Designing a minibinder against ribosomal protein bS6

The binder covers one face of the beta sheet of bS6, a small ribosomal subunit protein, here from Desulfuromonadales. This surface mixes hydrophobic and charged side chains, with a strand edge and loops at its rim.

Target sequence: MRTYENIMIVHPDKVADEYNAVVEKFKGVLTDLNANLLKVDEWGVRKLAYPVKKQGRGSYVLTVFEADPTIIDEYERRLRLDEAVIKFQTVLLEKGFVEEAAAAAEEGANAEEEE

Starting binder, 75 residues: GRRRRFRFRVVGQSRSGLLLLEDEKGDSFLIRLREGVVPDPEEMSEEEFIELIKENLVEVDFEPPDEFLEYLRSQ

Predicted structure:
Amino acid sequence: MRTYENIMIVHPDKVADEYNAVVEKFKGVLTDLNANLLKVDEWGVRKLAYPVKKQGRGSYVLTVFEADPTIIDEYERRLRLDEAVIKFQTVLLEKGFVEEAAAAAEEGANAEEEE
Amino acid sequence: GRRRRFRFRVVGQSRSGLLLLEDEKGDSFLIRLREGVVPDPEEMSEEEFIELIKENLVEVDFEPPDEFLEYLRSQ
Repeated sequence: MRTYENIMIVHPDKVADEYNAVVEKFKGVLTDLNANLLKVDEWGVRKLAYPVKKQGRGSYVLTVFEADPTIIDEYERRLRLDEAVIKFQTVLLEKGFVEEAAAAAEEGANAEEEE
Repeated sequence: GRRRRFRFRVVGQSRSGLLLLEDEKGDSFLIRLREGVVPDPEEMSEEEFIELIKENLVEVDFEPPDEFLEYLRSQ
């Protein structure tokens, strides 16, 4: 098991329930591939500094997960086939994400301690 | 002055050293720093933040705008 980080840009026409369906789809793909989802950060809809597949906007979604390295090719194949995903990159976190299980629990706690 | 001003803010950040920046026109772009370099722009001066970026920038995968790169070189 190694730790990976994926950043994907979701097509701007996917809004509300359609956007959420894309995010949930790829979380489900990770579960189907026996990955352990550690974190999902949604950075929101952004105006792009350069066009991506002819789009001037997109939604950034960051995902951190643990997985056997052999599933990464299949995960990326599924991303590549989905027209809702206009760009993505997966990187190996060589230093790991030792604190990410605790960070996931802290996301709930942070909601209680916010200012 | 001779120092070009490129105003931007951090609008997303990851533990891998990925930063999502937004310029004053509202245009966003990614930069990647060396793994584990996770700056907190609220806890350092603008000059310290820029120096940290210059020292740790990884030039792969996502191409920042030329204006940003020129700004870094002018610093």

Nothing here is measured: the structures are computed, and every binding outcome is inferred from them. Edits are always to the binder, and each round is compared with the best design so far.

Round 1. The edits are V11->Q/S14->A/R15->Y/S28->E. V11 and S28 lie against target R46, S14 hydrogen-bonds to target E5, and R15 pairs with target E99. The set is expected to hurt badly. Q11 and E28 both bond to target R46, but binder E22 loses its salt bridge there, and A14 cannot hydrogen-bond to E5. The new polar contacts may simply displace existing ones.

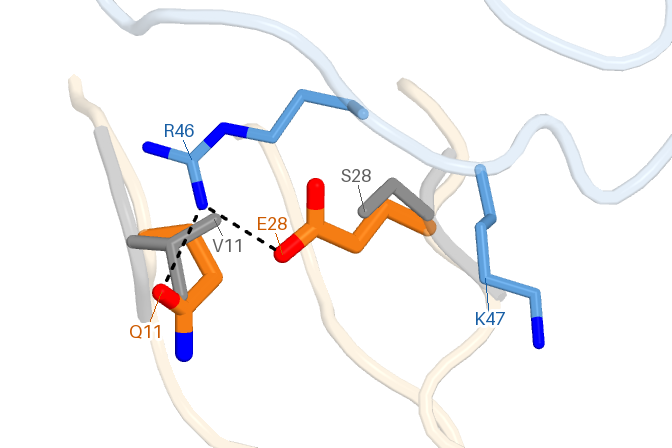
S28->E and V11->Q beside target R46 and K47, with old side chains gray, new ones orange and target residues blue. Throughout, dashed lines are the polar contacts of just the one model drawn; only those that persist from model to model count as bonds in the text.

Round 2. In Q13->N/S14->Y/S16->R/L30->I, both serines hydrogen-bond to target E5, Q13 grazes target W43, and L30 covers target I7 and Y60. The result scores below the starting design. The pose shifts, Y14 finds no stable partner, and R16 reaches target L93, G96 and F97. Losing both hydroxyl bonds to E5 is a plausible cost.

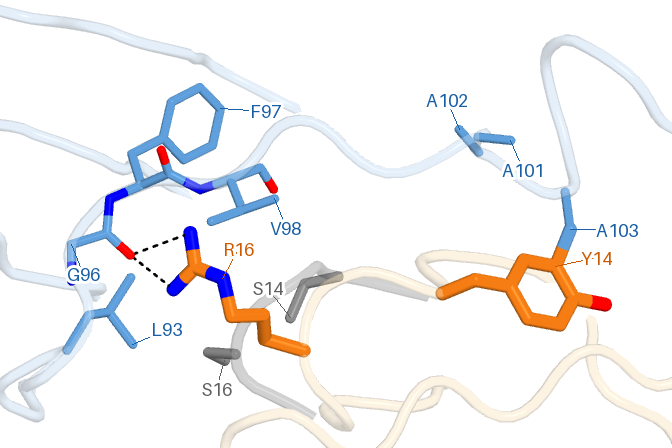
S14->Y and S16->R near target L93, G96 and F97, with the old binder overlaid on the new pose.

Round 3. G26->A/D61->E changes a glycine that brushes target K47 and an aspartate hydrogen-bonded to target Q89. The pair is predicted to be neutral. E61 makes only glancing contact, suggesting that this hydrogen bond is dispensable.

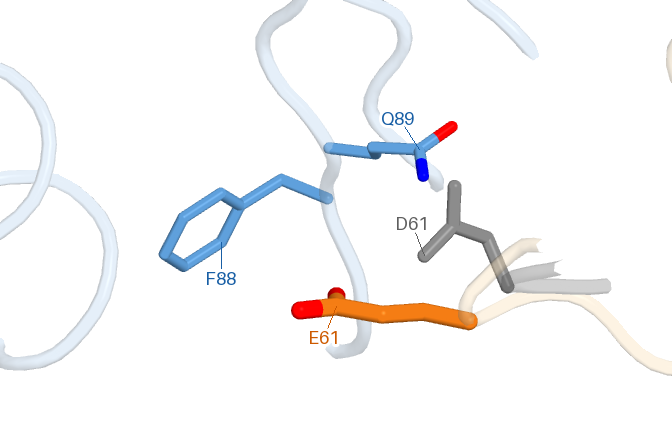
D61->E with target F88 and Q89.

Round 4. Next comes R15->M/L20->M. R15 touches target F97 and E99, while L20 rests on target W43, R46 and Y60. This is predicted to be harmful. M15 gains hydrophobic neighbours and M20 keeps leucine's partners, but binder L18 leaves W43. Flexible methionine may fit that aromatic patch less snugly.

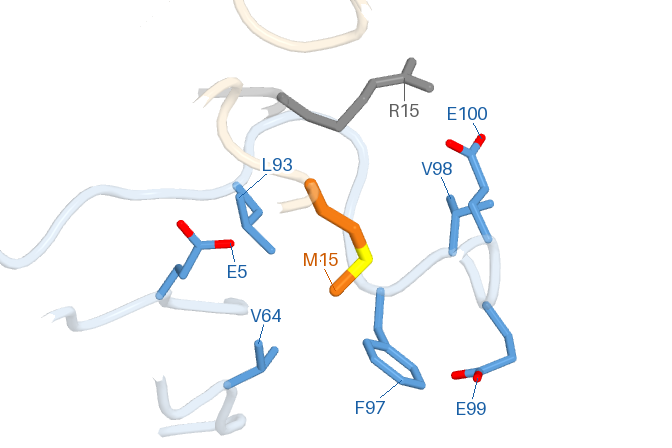
R15->M among target V64, L93, F97 and V98.

Round 5. S28 pairs its backbone with target K47 and A49, and E35 hydrogen-bonds to the backbone of target E94 and K95. Swapping them, S28->W/E35->N, is predicted to be severely deleterious. No reliable pose emerges, so the cause is uncertain, though tryptophan could crowd the paired strands.

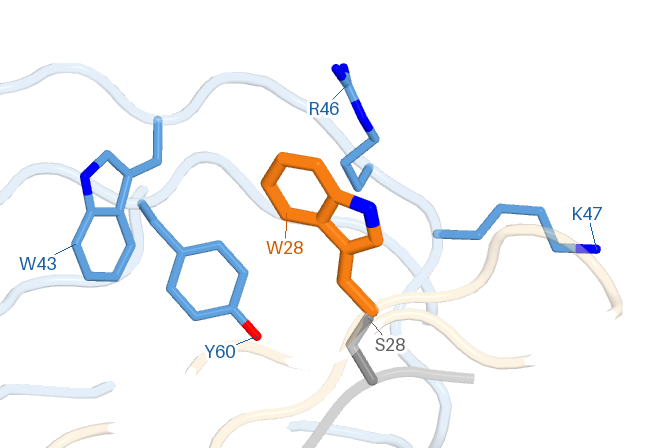
S28->W near target W43, R46, K47 and Y60.

Round 6. The edits are G12->A/L18->M/L20->F/D61->E. G12 skims target W43, both leucines press against it, and D61 bonds to target Q89. The design scores far below the best design so far. A12 gains contact with W43, but M18 loses it, and binder V11 leaves target R46. Reshaping both leucines probably spoils the hydrophobic fit.

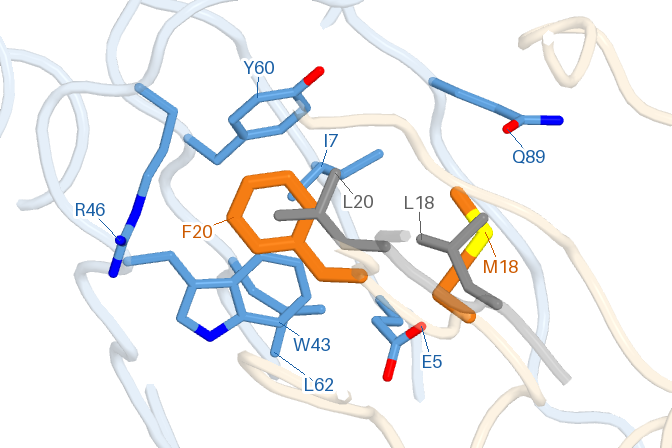
L20->F and L18->M with target I7, W43, R46 and Y60.

Round 7. V11->A/L20->W alters two residues that touch target R46, with L20 also meeting target W43 and Y60. It is expected to hurt greatly. A11 loses its contact, while W20 keeps all three partners. A large ring may touch the same residues without fitting between them.

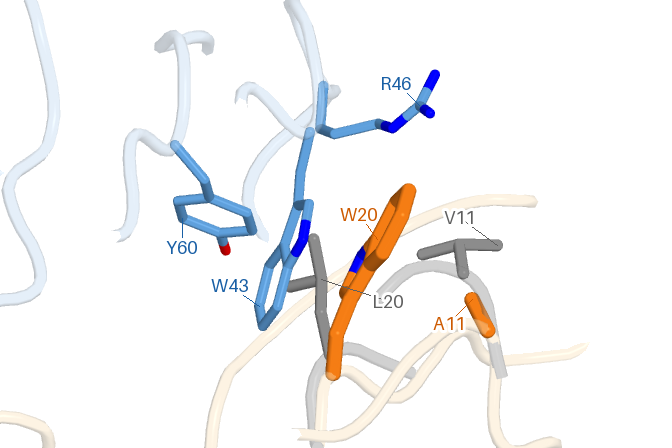
L20->W and V11->A against target W43, R46 and Y60.

Round 8. With R15->A/E24->R, the arginine contacting target F97 and E99 is replaced, as is a glutamate with no lasting target contact. The change is predicted to be beneficial, and both edits carry forward. A15 only grazes target E5, and R24 has no stable partner. The contacts do not explain the gain, but the salt bridge to E99 appears expendable.

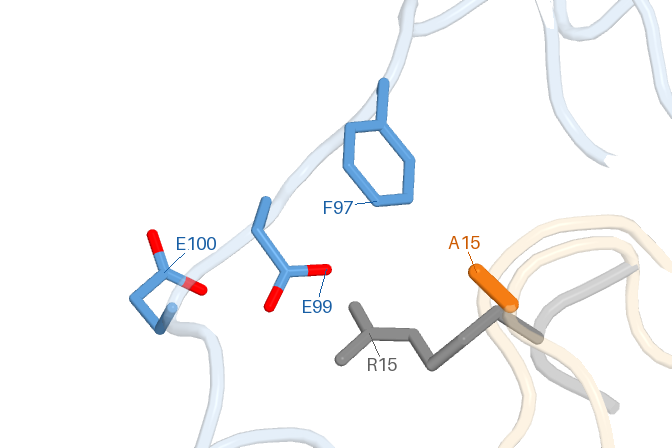
R15->A near target F97, E99 and E100.

Round 9. L20->F/S28->G changes the leucine on target W43, R46 and Y60 and the serine bonded to the backbone of target K47 and A49. A large drop puts it well below the round 8 design. G28 keeps the strand pairing but loses serine's extra bond to K47, F20 misses R46, and binder L18 leaves W43. Glycine may loosen the strand while phenylalanine disturbs the packing.

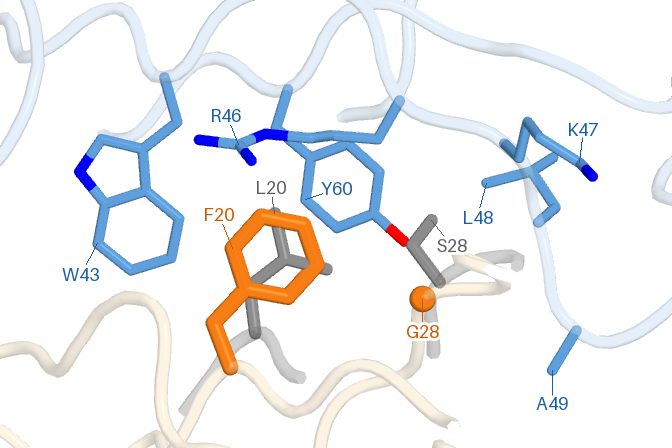
S28->G and L20->F with target W43, R46, K47, A49 and Y60.

Round 10. In Q13->R/L20->I, Q13 is at the fringe of target W43, and L20 spans target W43, R46 and Y60. The pair is expected to hurt. R13 stays peripheral, and I20 no longer reaches R46. Isoleucine branches closer to the backbone, so shape seems to matter here as well as hydrophobicity.

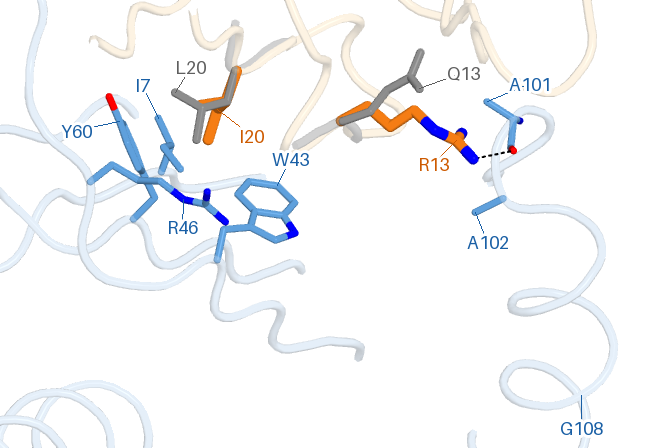
L20->I and Q13->R with target W43, R46 and Y60.

Round 11. R5->D/V60->S involves two binder loop residues: R5 has no stable target contact, and V60 brushes target Q89. This is predicted to be helpful, and both edits are kept. Neither gains a contact, but binder S28 now bonds to target Y60, D61 to the backbone of target K87, and F62 reaches target I9. The benefit may be indirect, through how the loop settles.

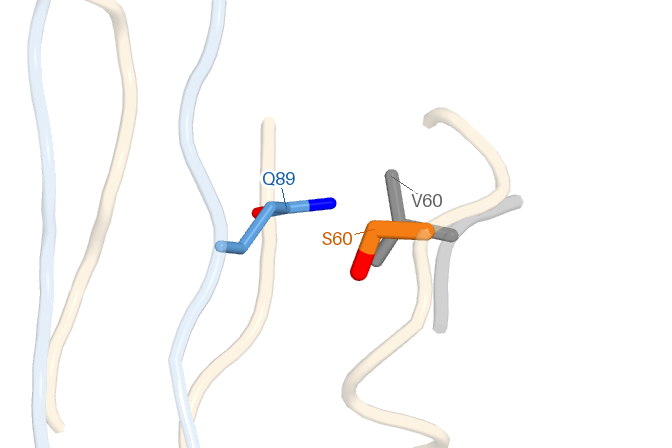
V60->S beside target Q89.

Round 12. The edits are S16->D/E63->L. S16 hydrogen-bonds to target E5, and the backbone of E63 bonds to target Y50. The outcome is predicted to be very harmful. L63 lies against Y50, but D16 puts a negative charge beside E5, and the pose shifts. Repulsion between the two carboxylates is the likeliest cause.

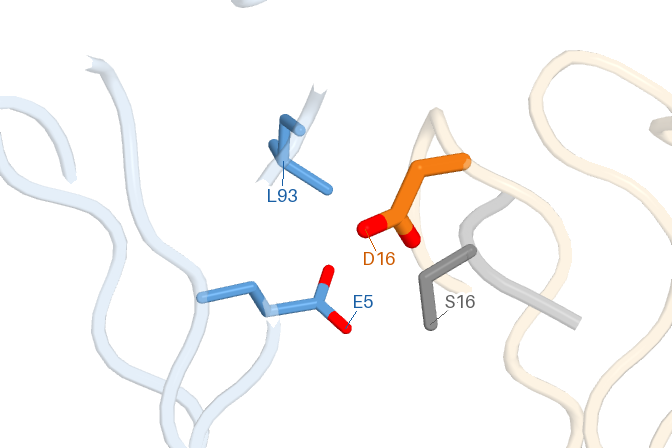
S16->D with target E5 and L93.

Round 13. Q13->V/R32->L replaces a residue skimming target W43 and an arginine that contacts target E5, Q89 and V91. It is predicted to be harmless, with no clear gain. L32 keeps only V91, while binder A15 and A16's predecessor S16 make new contacts with E5. The arginine's polar bonds appear replaceable.

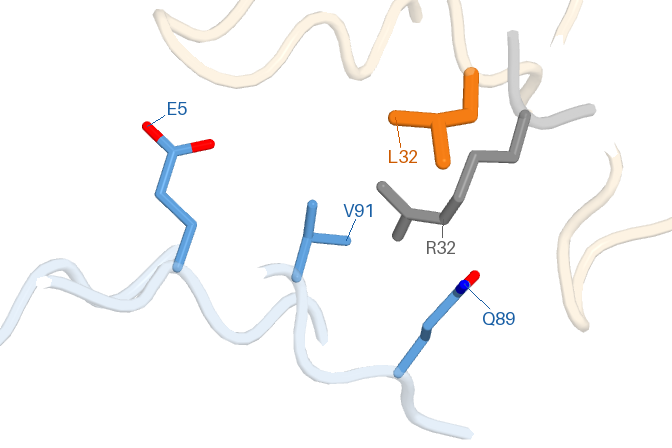
R32->L with target E5, Q89 and V91.

Round 14. D27->W/S28->I sits on the pairing strand, where D27 forms a salt bridge with target K47, and S28 bonds to target K47, A49 and Y60. It scores far below the best design so far. The backbone pairing survives, but the salt bridge and serine's side-chain bonds go, and binder L18 and L20 each lose a partner. Added bulk may push the neighbouring strand out of place.

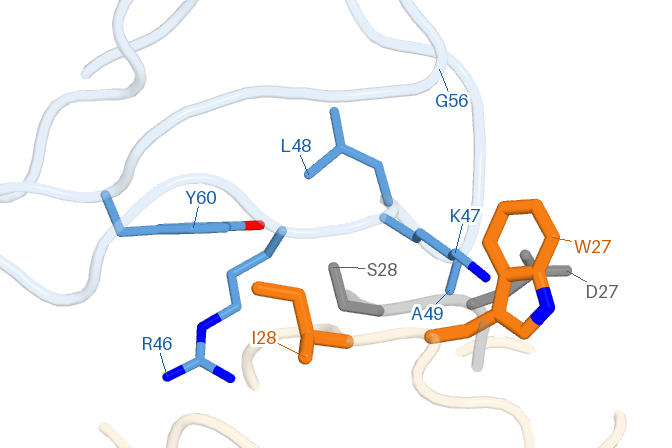
S28->I and D27->W along target R46, K47, L48, A49 and Y60.

Round 15. The set is G12->R/S16->A/E59->A/E63->P. G12 grazes target W43, S16 bonds to target E5, E59 has no steady partner, and E63 bonds through its backbone to target Y50. It scores above the round 11 design, so all four are adopted. R12 rests on W43 despite nearing the like charge of target R46. A16 bonds to E5 through its backbone and touches target L93, and binder P63 and P65 lie against Y50. Added packing may outweigh the loss of binder E22's salt bridge to R46, though no single edit can be credited.

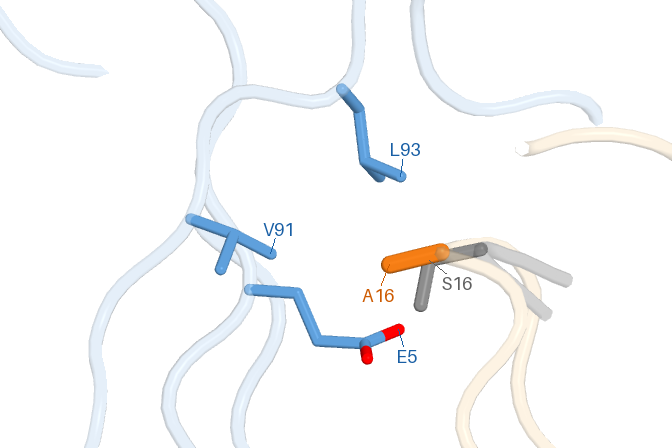
S16->A with target E5, V91 and L93.

Round 16. In A15->S/L18->V/L30->F/P65->S, A15 contacts target E5 and L93, both leucines cover target I7, and P65 meets target Y50. This is predicted to be strongly deleterious. S15 and S65 lose those contacts. V18 and F30 keep their partners, but binder F62 is displaced from I7, so resizing the leucines probably upsets the shared packing.

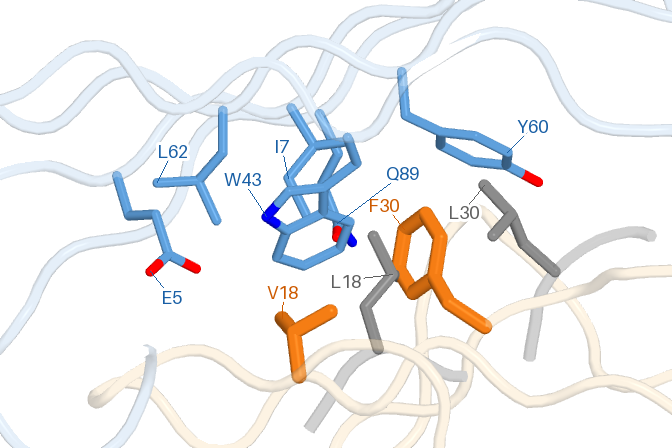
L18->V and L30->F with target I7, W43 and Y60.

Round 17. The edits are A15->V/S28->Q/S60->R/P63->A. A15 bonds to target E5, S28 pairs with target K47 and A49, S60 brushes target Q89, and P63 holds target Y50. They are expected to hurt substantially. V15 loses the bond to E5, A63 hardly reaches Y50, and binder F62 leaves target I9 and F88. Q28 adds contact with target R46, but loosening both loops likely costs more.

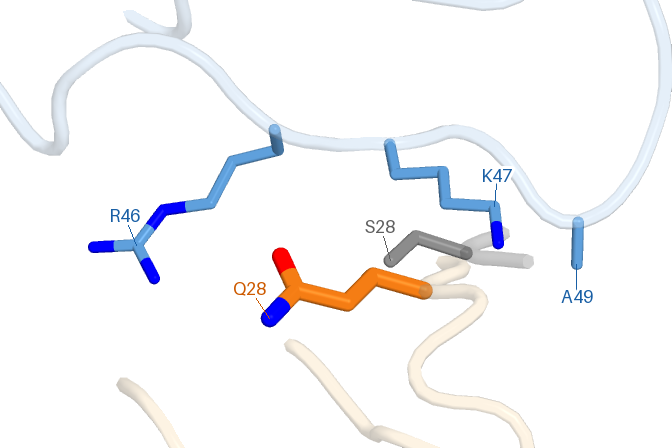
S28->Q with target R46, K47 and A49.

Round 18. Q13->G/A15->L/D27->E/F62->Y changes residues near target W43, E5 and A49, plus the phenylalanine nestled among target I7, I9, K87, F88 and Q89. It is predicted to be harmful. E27 gains a salt bridge to target K47, but L15 loses the bond to E5 and Y62 loses I9. A hydroxyl may suit this hydrophobic spot poorly.

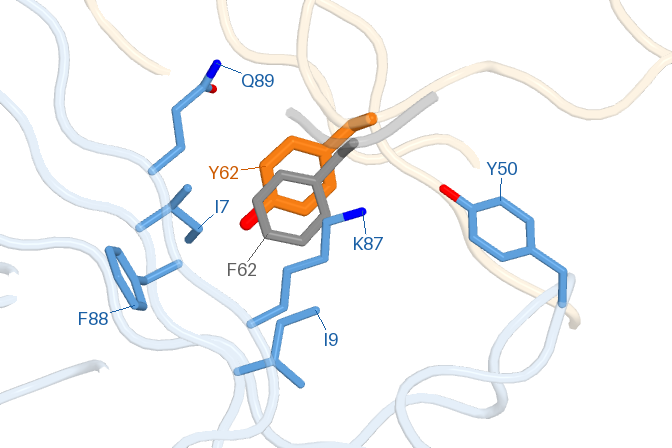
F62->Y among target I7, I9, K87, F88 and Q89.

The best design overall comes from round 15 and carries R5->D/G12->R/R15->A/S16->A/E24->R/E59->A/V60->S/E63->P. It scores far above the start, with a confidently predicted interface.

Final sequence: GRRRDFRFRVVRQSAAGLLLLEDRKGDSFLIRLREGVVPDPEEMSEEEFIELIKENLVASDFPPPDEFLEYLRSQ

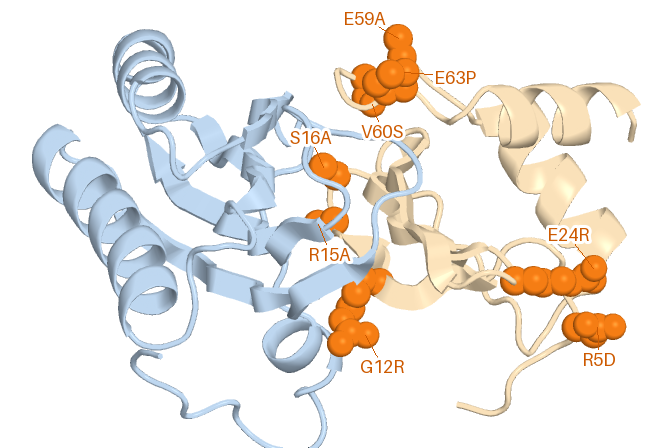
The whole final complex, target pale blue and binder pale orange, with side chains that differ from the start as orange spheres.

Since every round combines edits, preferences at single positions remain inferences. The predictions favor leucines at binder 18, 20 and 30 over target I7, W43 and Y60, and phenylalanine at binder 62 against target I7 and I9. They favor serine at binder 28, whose backbone pairs with target K47 and A49. Near target E5, they favor serine at binder 14 and alanines at 15 and 16, which leave room for backbone hydrogen bonds. Prolines at binder 63 and 65 suit target Y50, and binder E35 holds the backbone of target E94 and K95 at the rim.

The modelled outcomes argue against a negative charge beside target E5, aromatic or reshaped replacements for the central leucines, and either bulk or glycine at binder 28. They also suggest that an extra salt bridge is seldom worth disturbing the fit of the sheet.